A nanobody against ferrous ion uptake protein A

A lone phenylalanine sits on a helix at this binding site, near an arginine and a run of alanines. Beside that helix, a set of strands offers nonpolar side chains and backbone groups for hydrogen bonding. The target is ferrous ion uptake protein A from the Terrabacteria group, and the binder is a nanobody.

The target sequence is MTLDQTKPGQTFLIRSIDDPAARLAAIRFGIAEGSRASCQTVLPGGPVVVRKGKQEMALGRSLAHRITVELVEG

The starting nanobody is QVQLQESGGGLVQPGGSLRLSCAASGFTWSDSSYSWVRQAPGEGREWVSFIEGTPKSPYYADSVKGRFTIARDNVKNTLYLLMDSLKSDDTAVYYCAKFEEYYGIFFISYWGQGTQVTVSS

Predicted complex (target, then binder):
């Protein structure tokens, strides 16, 4: 499934980031392929807010659609 | 020096209204994206709204959609949150946040101090 399909409270593994520039940029903020993160807030039509540890960031909806995730149990 | 200062919080009865303000100084106001984020005691942060620097419609969490309005005034360098039909679940400290964007990733560059909103009878 893609990141833009997640709901608040779901935890997931990031399987792929299909945007090379965004993939490199995400590493700077602690988000890489293989990282575990959670959906904090979904703003309908807008960005998806993810949390990794204590850090939160918003991923634009176009980018979130290019990120493949696998839901995991807490 | 970059500063964000929230104001306009207070005690209000259920069904009431408040307008929160966030005054910004020390940076170029109109190019940035902004959000209102709230946190109730013992709970995680919830991003209730988001507004971009481009001419796009703002976005709202489902918990506040139809009741809250985010707006910005580029003349006064001020961000607003107009809150109507307030409920006890809206009780929280409200922060404004300024974002920087990098390849579709928005991260918070500055937080304000927060303003308390309490909804009780």
């Amino acid at each position: 499934m893609t990141l833009d399909q997640t709901k608040p409270g779901q935890t997931f593994l990031i399987r792929s980031i299909d945007d090379p520039a965004a993939r490199l940029a995400a590493i700077r903020f602690g988000i890489a392929e293989g990282s575990r993160a959670s959906c904090q807030t979904v703003l309908p039509g807008g960005p998806v807010v993810v949390r990794k540890g204590k850090q939160e960031m918003a991923l634009g909806r176009s980018l979130a659609h290019r990120i493949t995730v696998e839901l995991v149990e807490g | 020096q970059v500063q964000l200062q929230e104001s306009g919080g207070g005690l209000v009865q259920p069904g009431g209204s408040l307008r929160l303000s966030c005054a910004a100084s020390g940076f170029t106001w109109s190019d940035s994206s902004y959000s209102w984020v709230r946190q109730a005691p013992g709970e995680g942060r919830e991003w209730v709204s988001f507004i971009e620097g481009t001419p796009k419609s703002p976005y709202y969490a489902d918990s506040v959609k139809g009741r809250f309005t985010i707006a910005r005034d580029n003349v006064k360098n001020t961000l607003y949150l107009l809150m109507d039909s307030l409920k006890s679940d809206d009780t929280a400290v409200y922060y404004c946040a300024k974002f920087e964007e990098y390849y579709g990733i928005f991260f918070i560059s500055y937080w304000g101090q927060g303003t308390q909103v309490t909804v009780s009878s």

All structures and binding effects here are computed and scored by a model, not measured. Numbering runs sequentially along each chain and follows no antibody scheme.

At the start, the binder's framework meets the strands: R45 hydrogen-bonds to target Q40 and forms a salt bridge with E56, while W47 lies against target T41, V49, M57 and A58. In CDR2, F50 covers target L43 and P47, and Y59 lies along target G45 to P47. CDR3 spans helix and strands. Its Y102 and Y103 rest on the helix, I105 reaches target A25, A26, M57 and L59, and F107 meets the target's phenylalanine, F29. Binder G104 and F106 form main-chain hydrogen bonds with target G60 and A58, respectively. This design is the current lead as we begin.

1. What happens when Y103E puts an acid in place of a CDR3 aromatic ring? Predicted binding is about the same. Glutamate lies against target A21, A22 and A25, just as tyrosine does. These alanines offer only small methyl groups, and the carbon stem of glutamate may cover them well enough. The mutation is not kept.

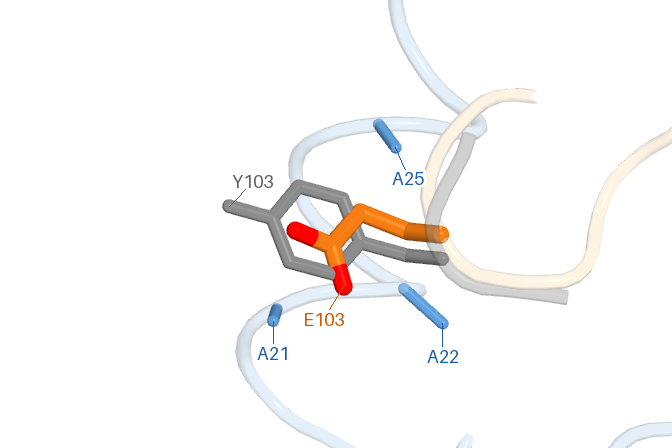
Y103E is shown beside target A21, A22 and A25, with the old side chain gray, the new one orange and target residues blue. These views use one predicted model apiece and draw its polar contacts as dashes; the text follows the consensus of the predictions, so the two can differ.

2. How does the nanobody fare with F50M in CDR2 and I105V in CDR3? This variant is inferior by the score and is dropped. Methionine keeps target P47 but loses L43, and the shorter valine trades target A26 for A22. A few contacts form elsewhere, but binder W47 loses its hydrogen bonds to target T41 and E56. Poorer packing and a disturbed framework could both contribute, and we cannot assign the loss to either mutation.

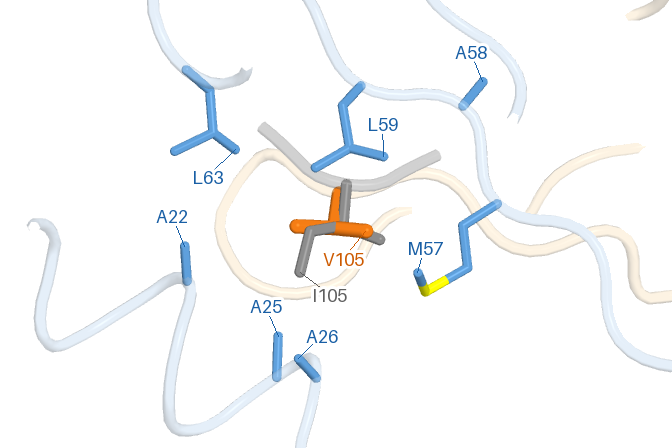
I105V is shown among target A22, A25, A26, M57 and L59.

3. Suppose F50Y adds a hydroxyl while Y103L removes a ring: what follows? Predicted binding is far weaker, and the current lead stays. The nanobody can no longer be placed reliably, so there are no new contacts to compare. A hydroxyl may be unwelcome by the nonpolar target L43 and P47, or leucine may suit the helix poorly.

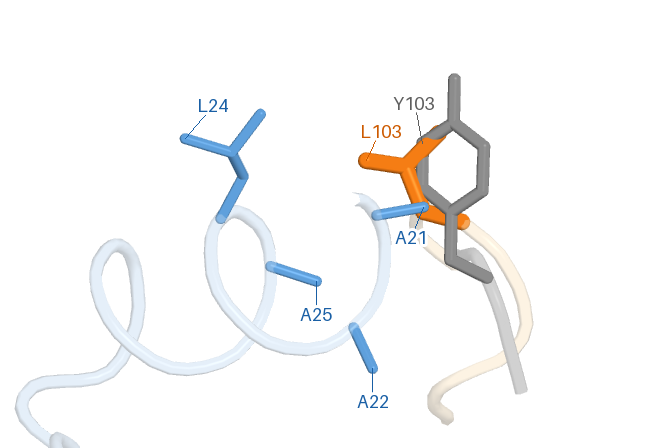
Y103L is shown with target A21, A22, L24 and A25.

4. What about F50I, together with F107Y in CDR3? The score shows little difference, and neither is kept. Isoleucine reaches both target L43 and P47, as phenylalanine does, and Y107 still meets target F29. Some contacts shift elsewhere, but the result suggests that a branched nonpolar side chain can stand in for the ring at position 50.

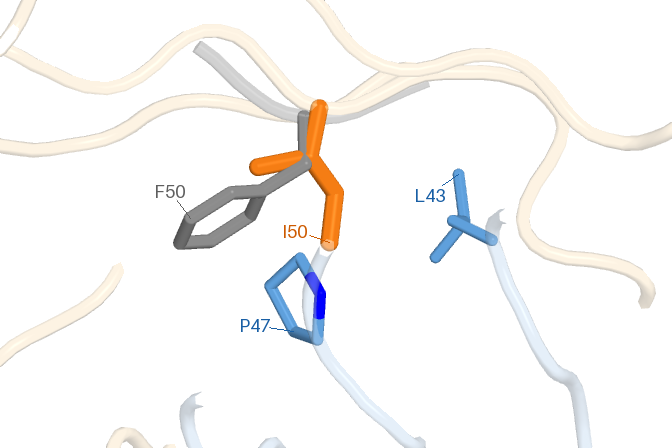
F50I is shown beside target L43 and P47.

5. What should we expect from F50R paired with Y103L? The variant is far inferior by the score and is discarded. No dependable binding arrangement emerges. Arginine would bring a charge to target L43 and P47, whose side chains cannot compensate it. Yet variant 3 also carries Y103L, so the leucine is a suspect in both cases.

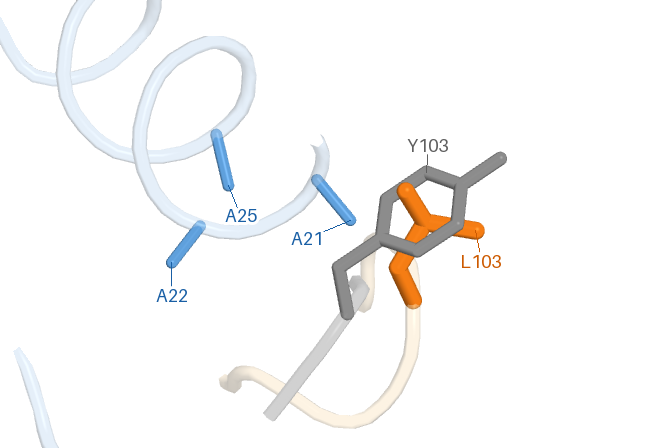
Y103L appears with target A21, A22 and A25.

6. How does CDR3 respond to Y103F and F107M together? Predicted binding is stronger, and this variant becomes the current lead. F103 keeps target A21 and A22 while releasing A25. Methionine keeps target F29 and also reaches Q55 and M57, so its flexible chain links helix and strand. That wider reach is a plausible source of the gain, although this comparison alone cannot separate the two mutations.

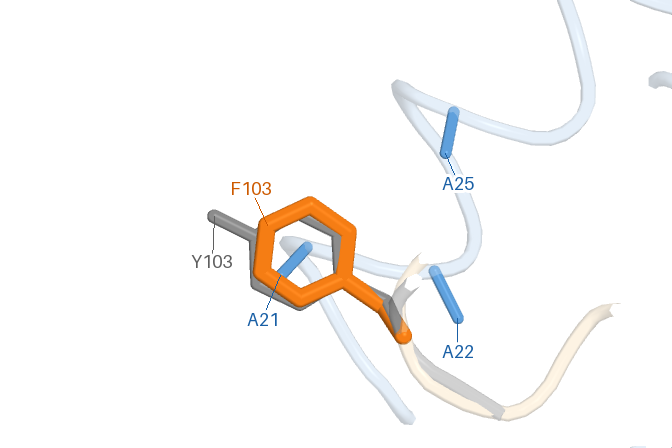
Y103F is shown against target A21, A22 and A25.

7. With M107 in place, what does F103E do? It is about level with the current lead by the score and is not adopted. Glutamate retains target A21 and A22 and adds A25. Notice that it has now matched both tyrosine and phenylalanine here. Since variants 1 and 7 differ only at position 107, the gain in variant 6 probably comes from F107M.

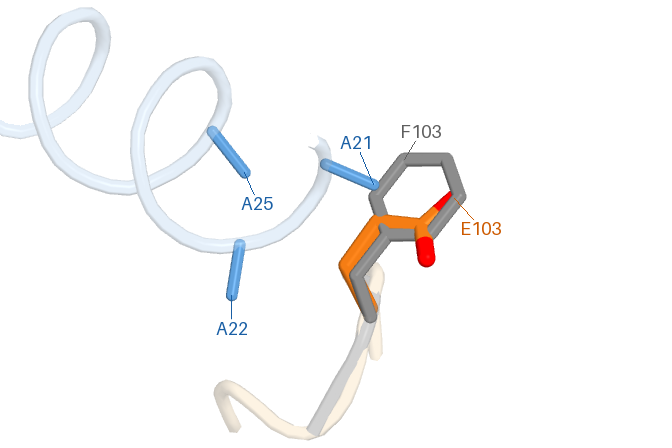
F103E is drawn with target A21, A22 and A25.

8. What comes of combining Y34F in CDR1 with M107W? Predicted binding weakens, so both are set aside. Binder position 34 has no lasting contact with the target in either form. Tryptophan touches target F29 but gives up Q55 and M57. Meanwhile, binder Y102 gains target A25 and binder F103 loses target A22. The contact changes point toward the tryptophan, though an indirect effect of Y34F is possible.

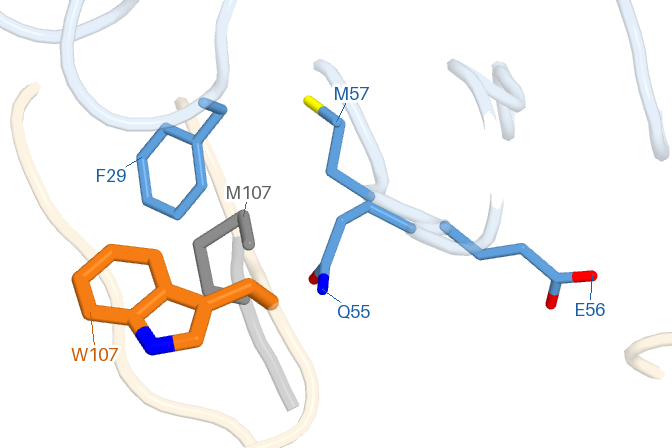
M107W is shown with target F29, Q55, E56 and M57.

9. And M107W by itself? It too is inferior by the score, and M107 stays. Again target F29 is retained while Q55 and M57 are lost, and again binder Y102 picks up target A25. This mutation is therefore enough to cause a loss in the current lead, perhaps because a large, rigid ring adapts to these particular surroundings less easily than methionine.

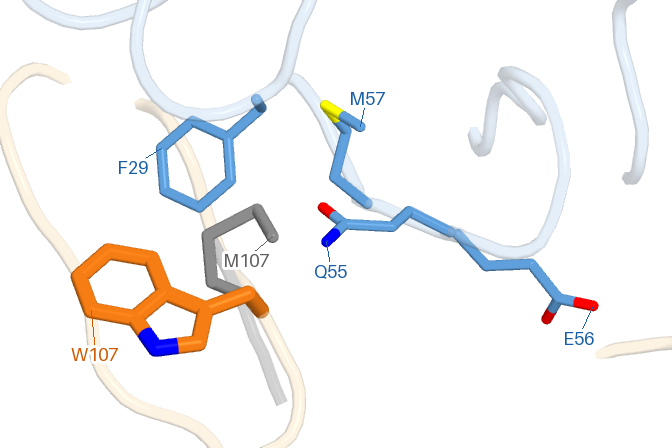
M107W appears beside target F29, Q55, E56 and M57.

10. Where do we land if D31E in CDR1 accompanies M107W? Predicted binding is weaker than for the current lead, and the pair is rejected. Neither acid at binder position 31 holds a contact with the target, and W107 again reaches only target F29. Lengthening this CDR1 side chain by one carbon evidently does not offset the cost.

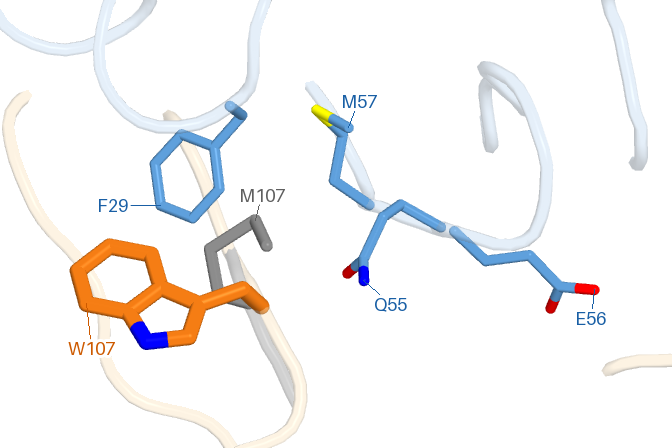
M107W is drawn near target F29, Q55, E56 and M57.

11. What is the effect of F103L alone? Leucine is inferior by the score, so F103 remains. Where the ring covers target A21 and A22, leucine touches only A25. Tyrosine, phenylalanine and glutamate all reach A21, which suggests that covering this end of the helix matters more than simply being hydrophobic. Leucine may thus explain part of the losses in variants 3 and 5.

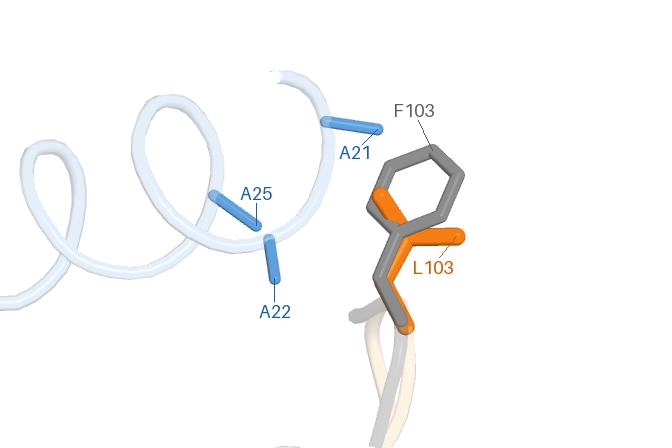
F103L is shown alongside target A21, A22 and A25.

12. What if we introduce two charges, with F50D in CDR2 and Y102R in CDR3? Predicted binding is far weaker, and neither is carried forward. In the current lead, F50 covers target L43 and P47 and Y102 touches target F29, but the variant has no trustworthy placement. Aspartate on a nonpolar patch could be costly, as could arginine near the like-charged target R28, and we cannot tell their effects apart.

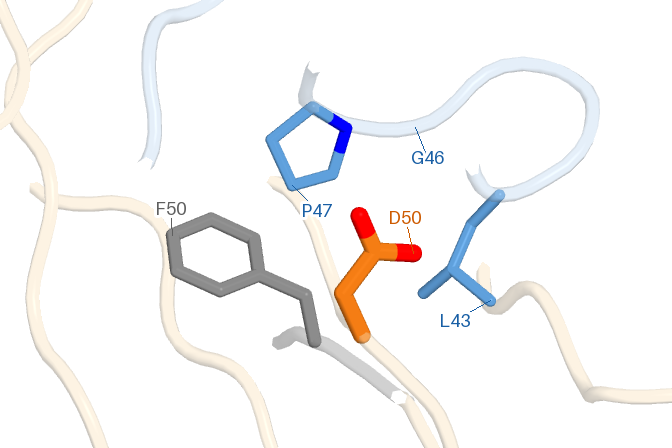
F50D is shown with target L43, G46 and P47.

13. How does M107W fare alongside another CDR3 mutation, F99L? This pair is superior by the score, and both enter the current lead. The contacts do not explain why. Position 99 makes no steady target contact before or after, W107 again gives up target Q55 and M57, and binder Y102 again gains target A25. Binder F50 and F103 even lose target L43 and A22, respectively. Still, only F99L separates this variant from variant 9, so it makes the difference when W107 is present. Perhaps the smaller residue lets the loop accommodate tryptophan.

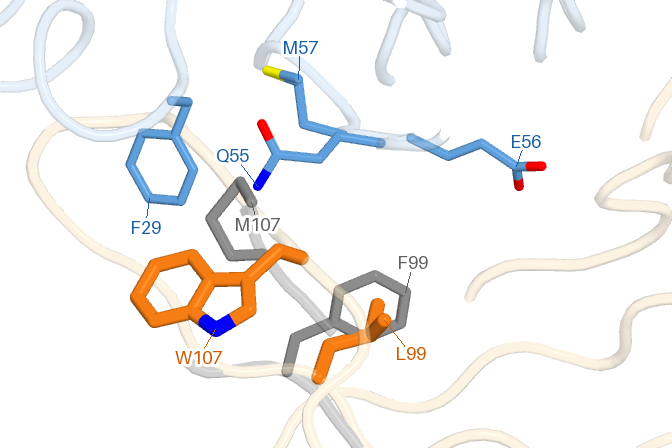
M107W and F99L are shown with target F29, Q55, E56 and M57.

14. What happens when G104I and F106W add bulk to CDR3? Predicted binding is essentially unchanged, and the current lead stands. Both main-chain hydrogen bonds, to target G60 and A58, survive. I104 adds packing against target G60 and L63, while W106 rests on target A58 as phenylalanine does. These positions may work mainly through their backbones, which would explain why the extra contact brings no clear benefit.

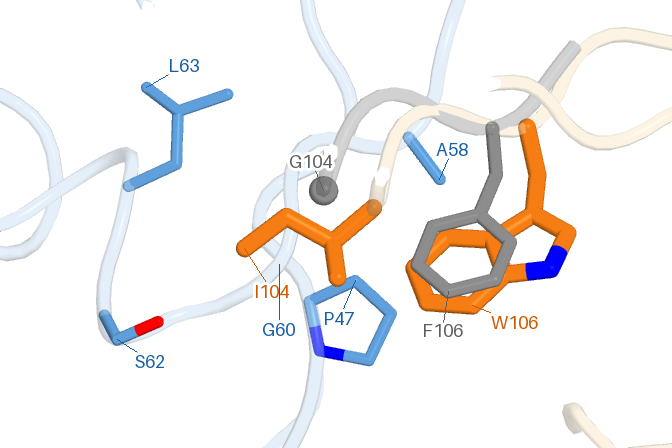
G104I and F106W are shown among target P47, A58, G60, S62 and L63.

15. And if the pair is G104F and I105L? The variant is far inferior by the score and is not kept. F104 preserves the hydrogen bond to target G60 and touches L63. L105 also gains target L63 and keeps A25, M57 and L59, but loses A26 and F29. Moving the side-chain branch may spoil the fit between helix and strand, though the large ring at 104 could also strain the loop.

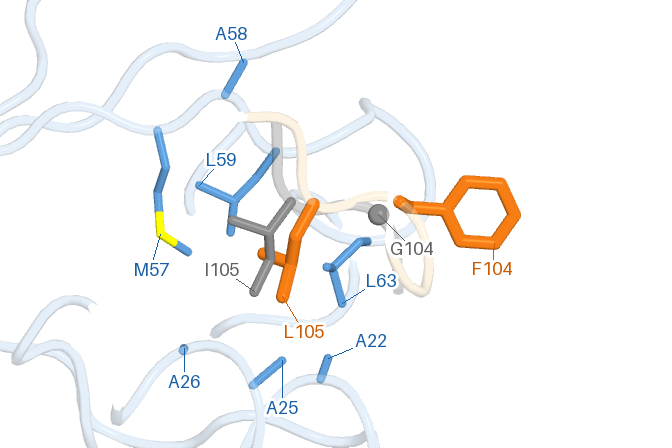
I105L and G104F are drawn with target A25, A26, M57, L59 and L63.

16. Does it matter if I108V trims one carbon from a residue late in CDR3? It does: predicted binding is stronger, and V108 joins the current lead. Neither side chain is in sustained contact with the target, so the interface offers no direct explanation. An effect on the loop's own packing or shape is one possibility.

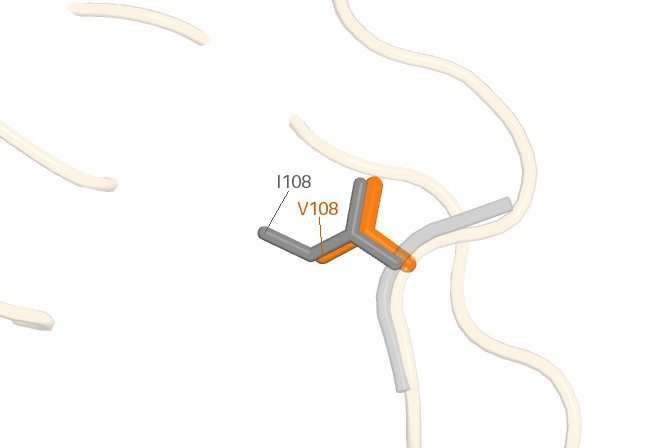
I108V is shown with no target residue near enough to draw.

17. What do S30R in CDR1 and F103E do together? They leave predicted binding about where it is, and are not retained. Binder position 30 holds no target contact in either form. E103 keeps target A21 and A25 and adds A22, but comes near the like-charged target D19, while binder Y102 loses its packing on target R28. Small gains and costs may be cancelling.

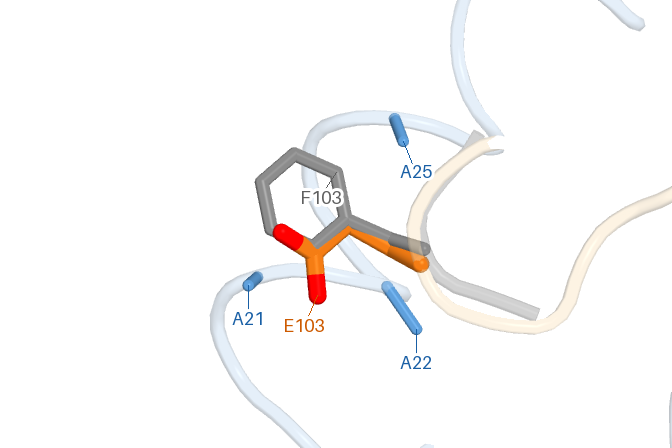
F103E appears next to target A21, A22 and A25.

18. How does Y102E in CDR3 compare? By the score it is roughly a tie, so Y102 stays. Tyrosine lies against target A25 and R28, whereas glutamate forms a salt bridge with R28. The charge pair may only just repay the lost packing and the cost of shedding water.

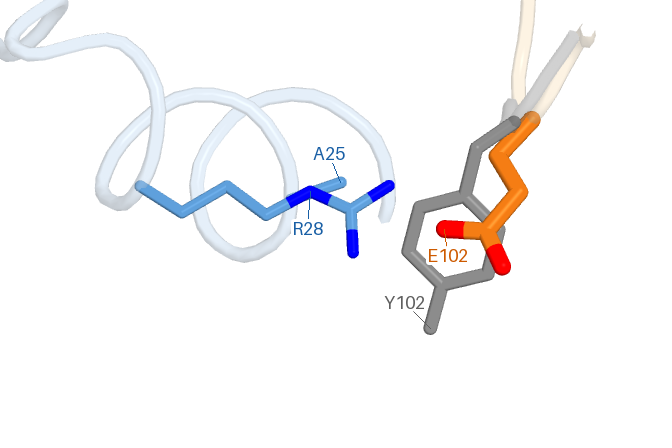
Y102E is shown with target A25 and R28.

The best design overall is variant 16, which carries F99L, Y103F, F107W and I108V relative to the start. Its predicted binding is far stronger than that of the starting nanobody, and its interface is modelled with confidence.

Its sequence is QVQLQESGGGLVQPGGSLRLSCAASGFTWSDSSYSWVRQAPGEGREWVSFIEGTPKSPYYADSVKGRFTIARDNVKNTLYLLMDSLKSDDTAVYYCAKLEEYFGIFWVSYWGQGTQVTVSS

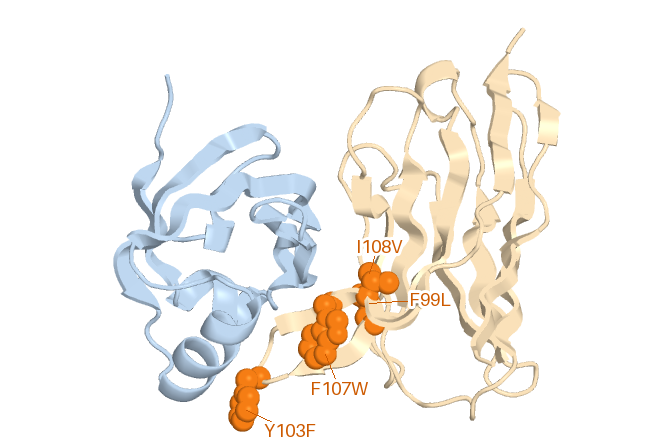
The whole final complex is shown with the target pale blue, the binder pale orange and the side chains that differ from the start as orange spheres.

So what does this target want from a binder? The predictions favor a largely nonpolar interface held by a few polar anchors. Binder R45 and W47 engage target Q40, T41 and E56, while the backbone at binder 104 and 106 pairs with target G60 and A58. In CDR2, Y59 and a hydrophobic residue at 50, phenylalanine or perhaps isoleucine, cover the stretch from target L43 to P47. Isoleucine at binder 105 fits between helix and strand.

Against target F29, the predictions favor methionine at binder 107 when 99 is phenylalanine, and favor tryptophan with L99 still more. Valine at 108 helps further, so residues without direct contacts deserve attention. Along the helix, binder 102 and 103 each accept an aromatic residue or glutamate.

The predictions argue against leucine at 103 and against W107 combined with F99. They also suggest avoiding polar or charged residues at 50, replacements for I105, arginine at 102 and phenylalanine at 104, although each of these warnings rests on paired mutations.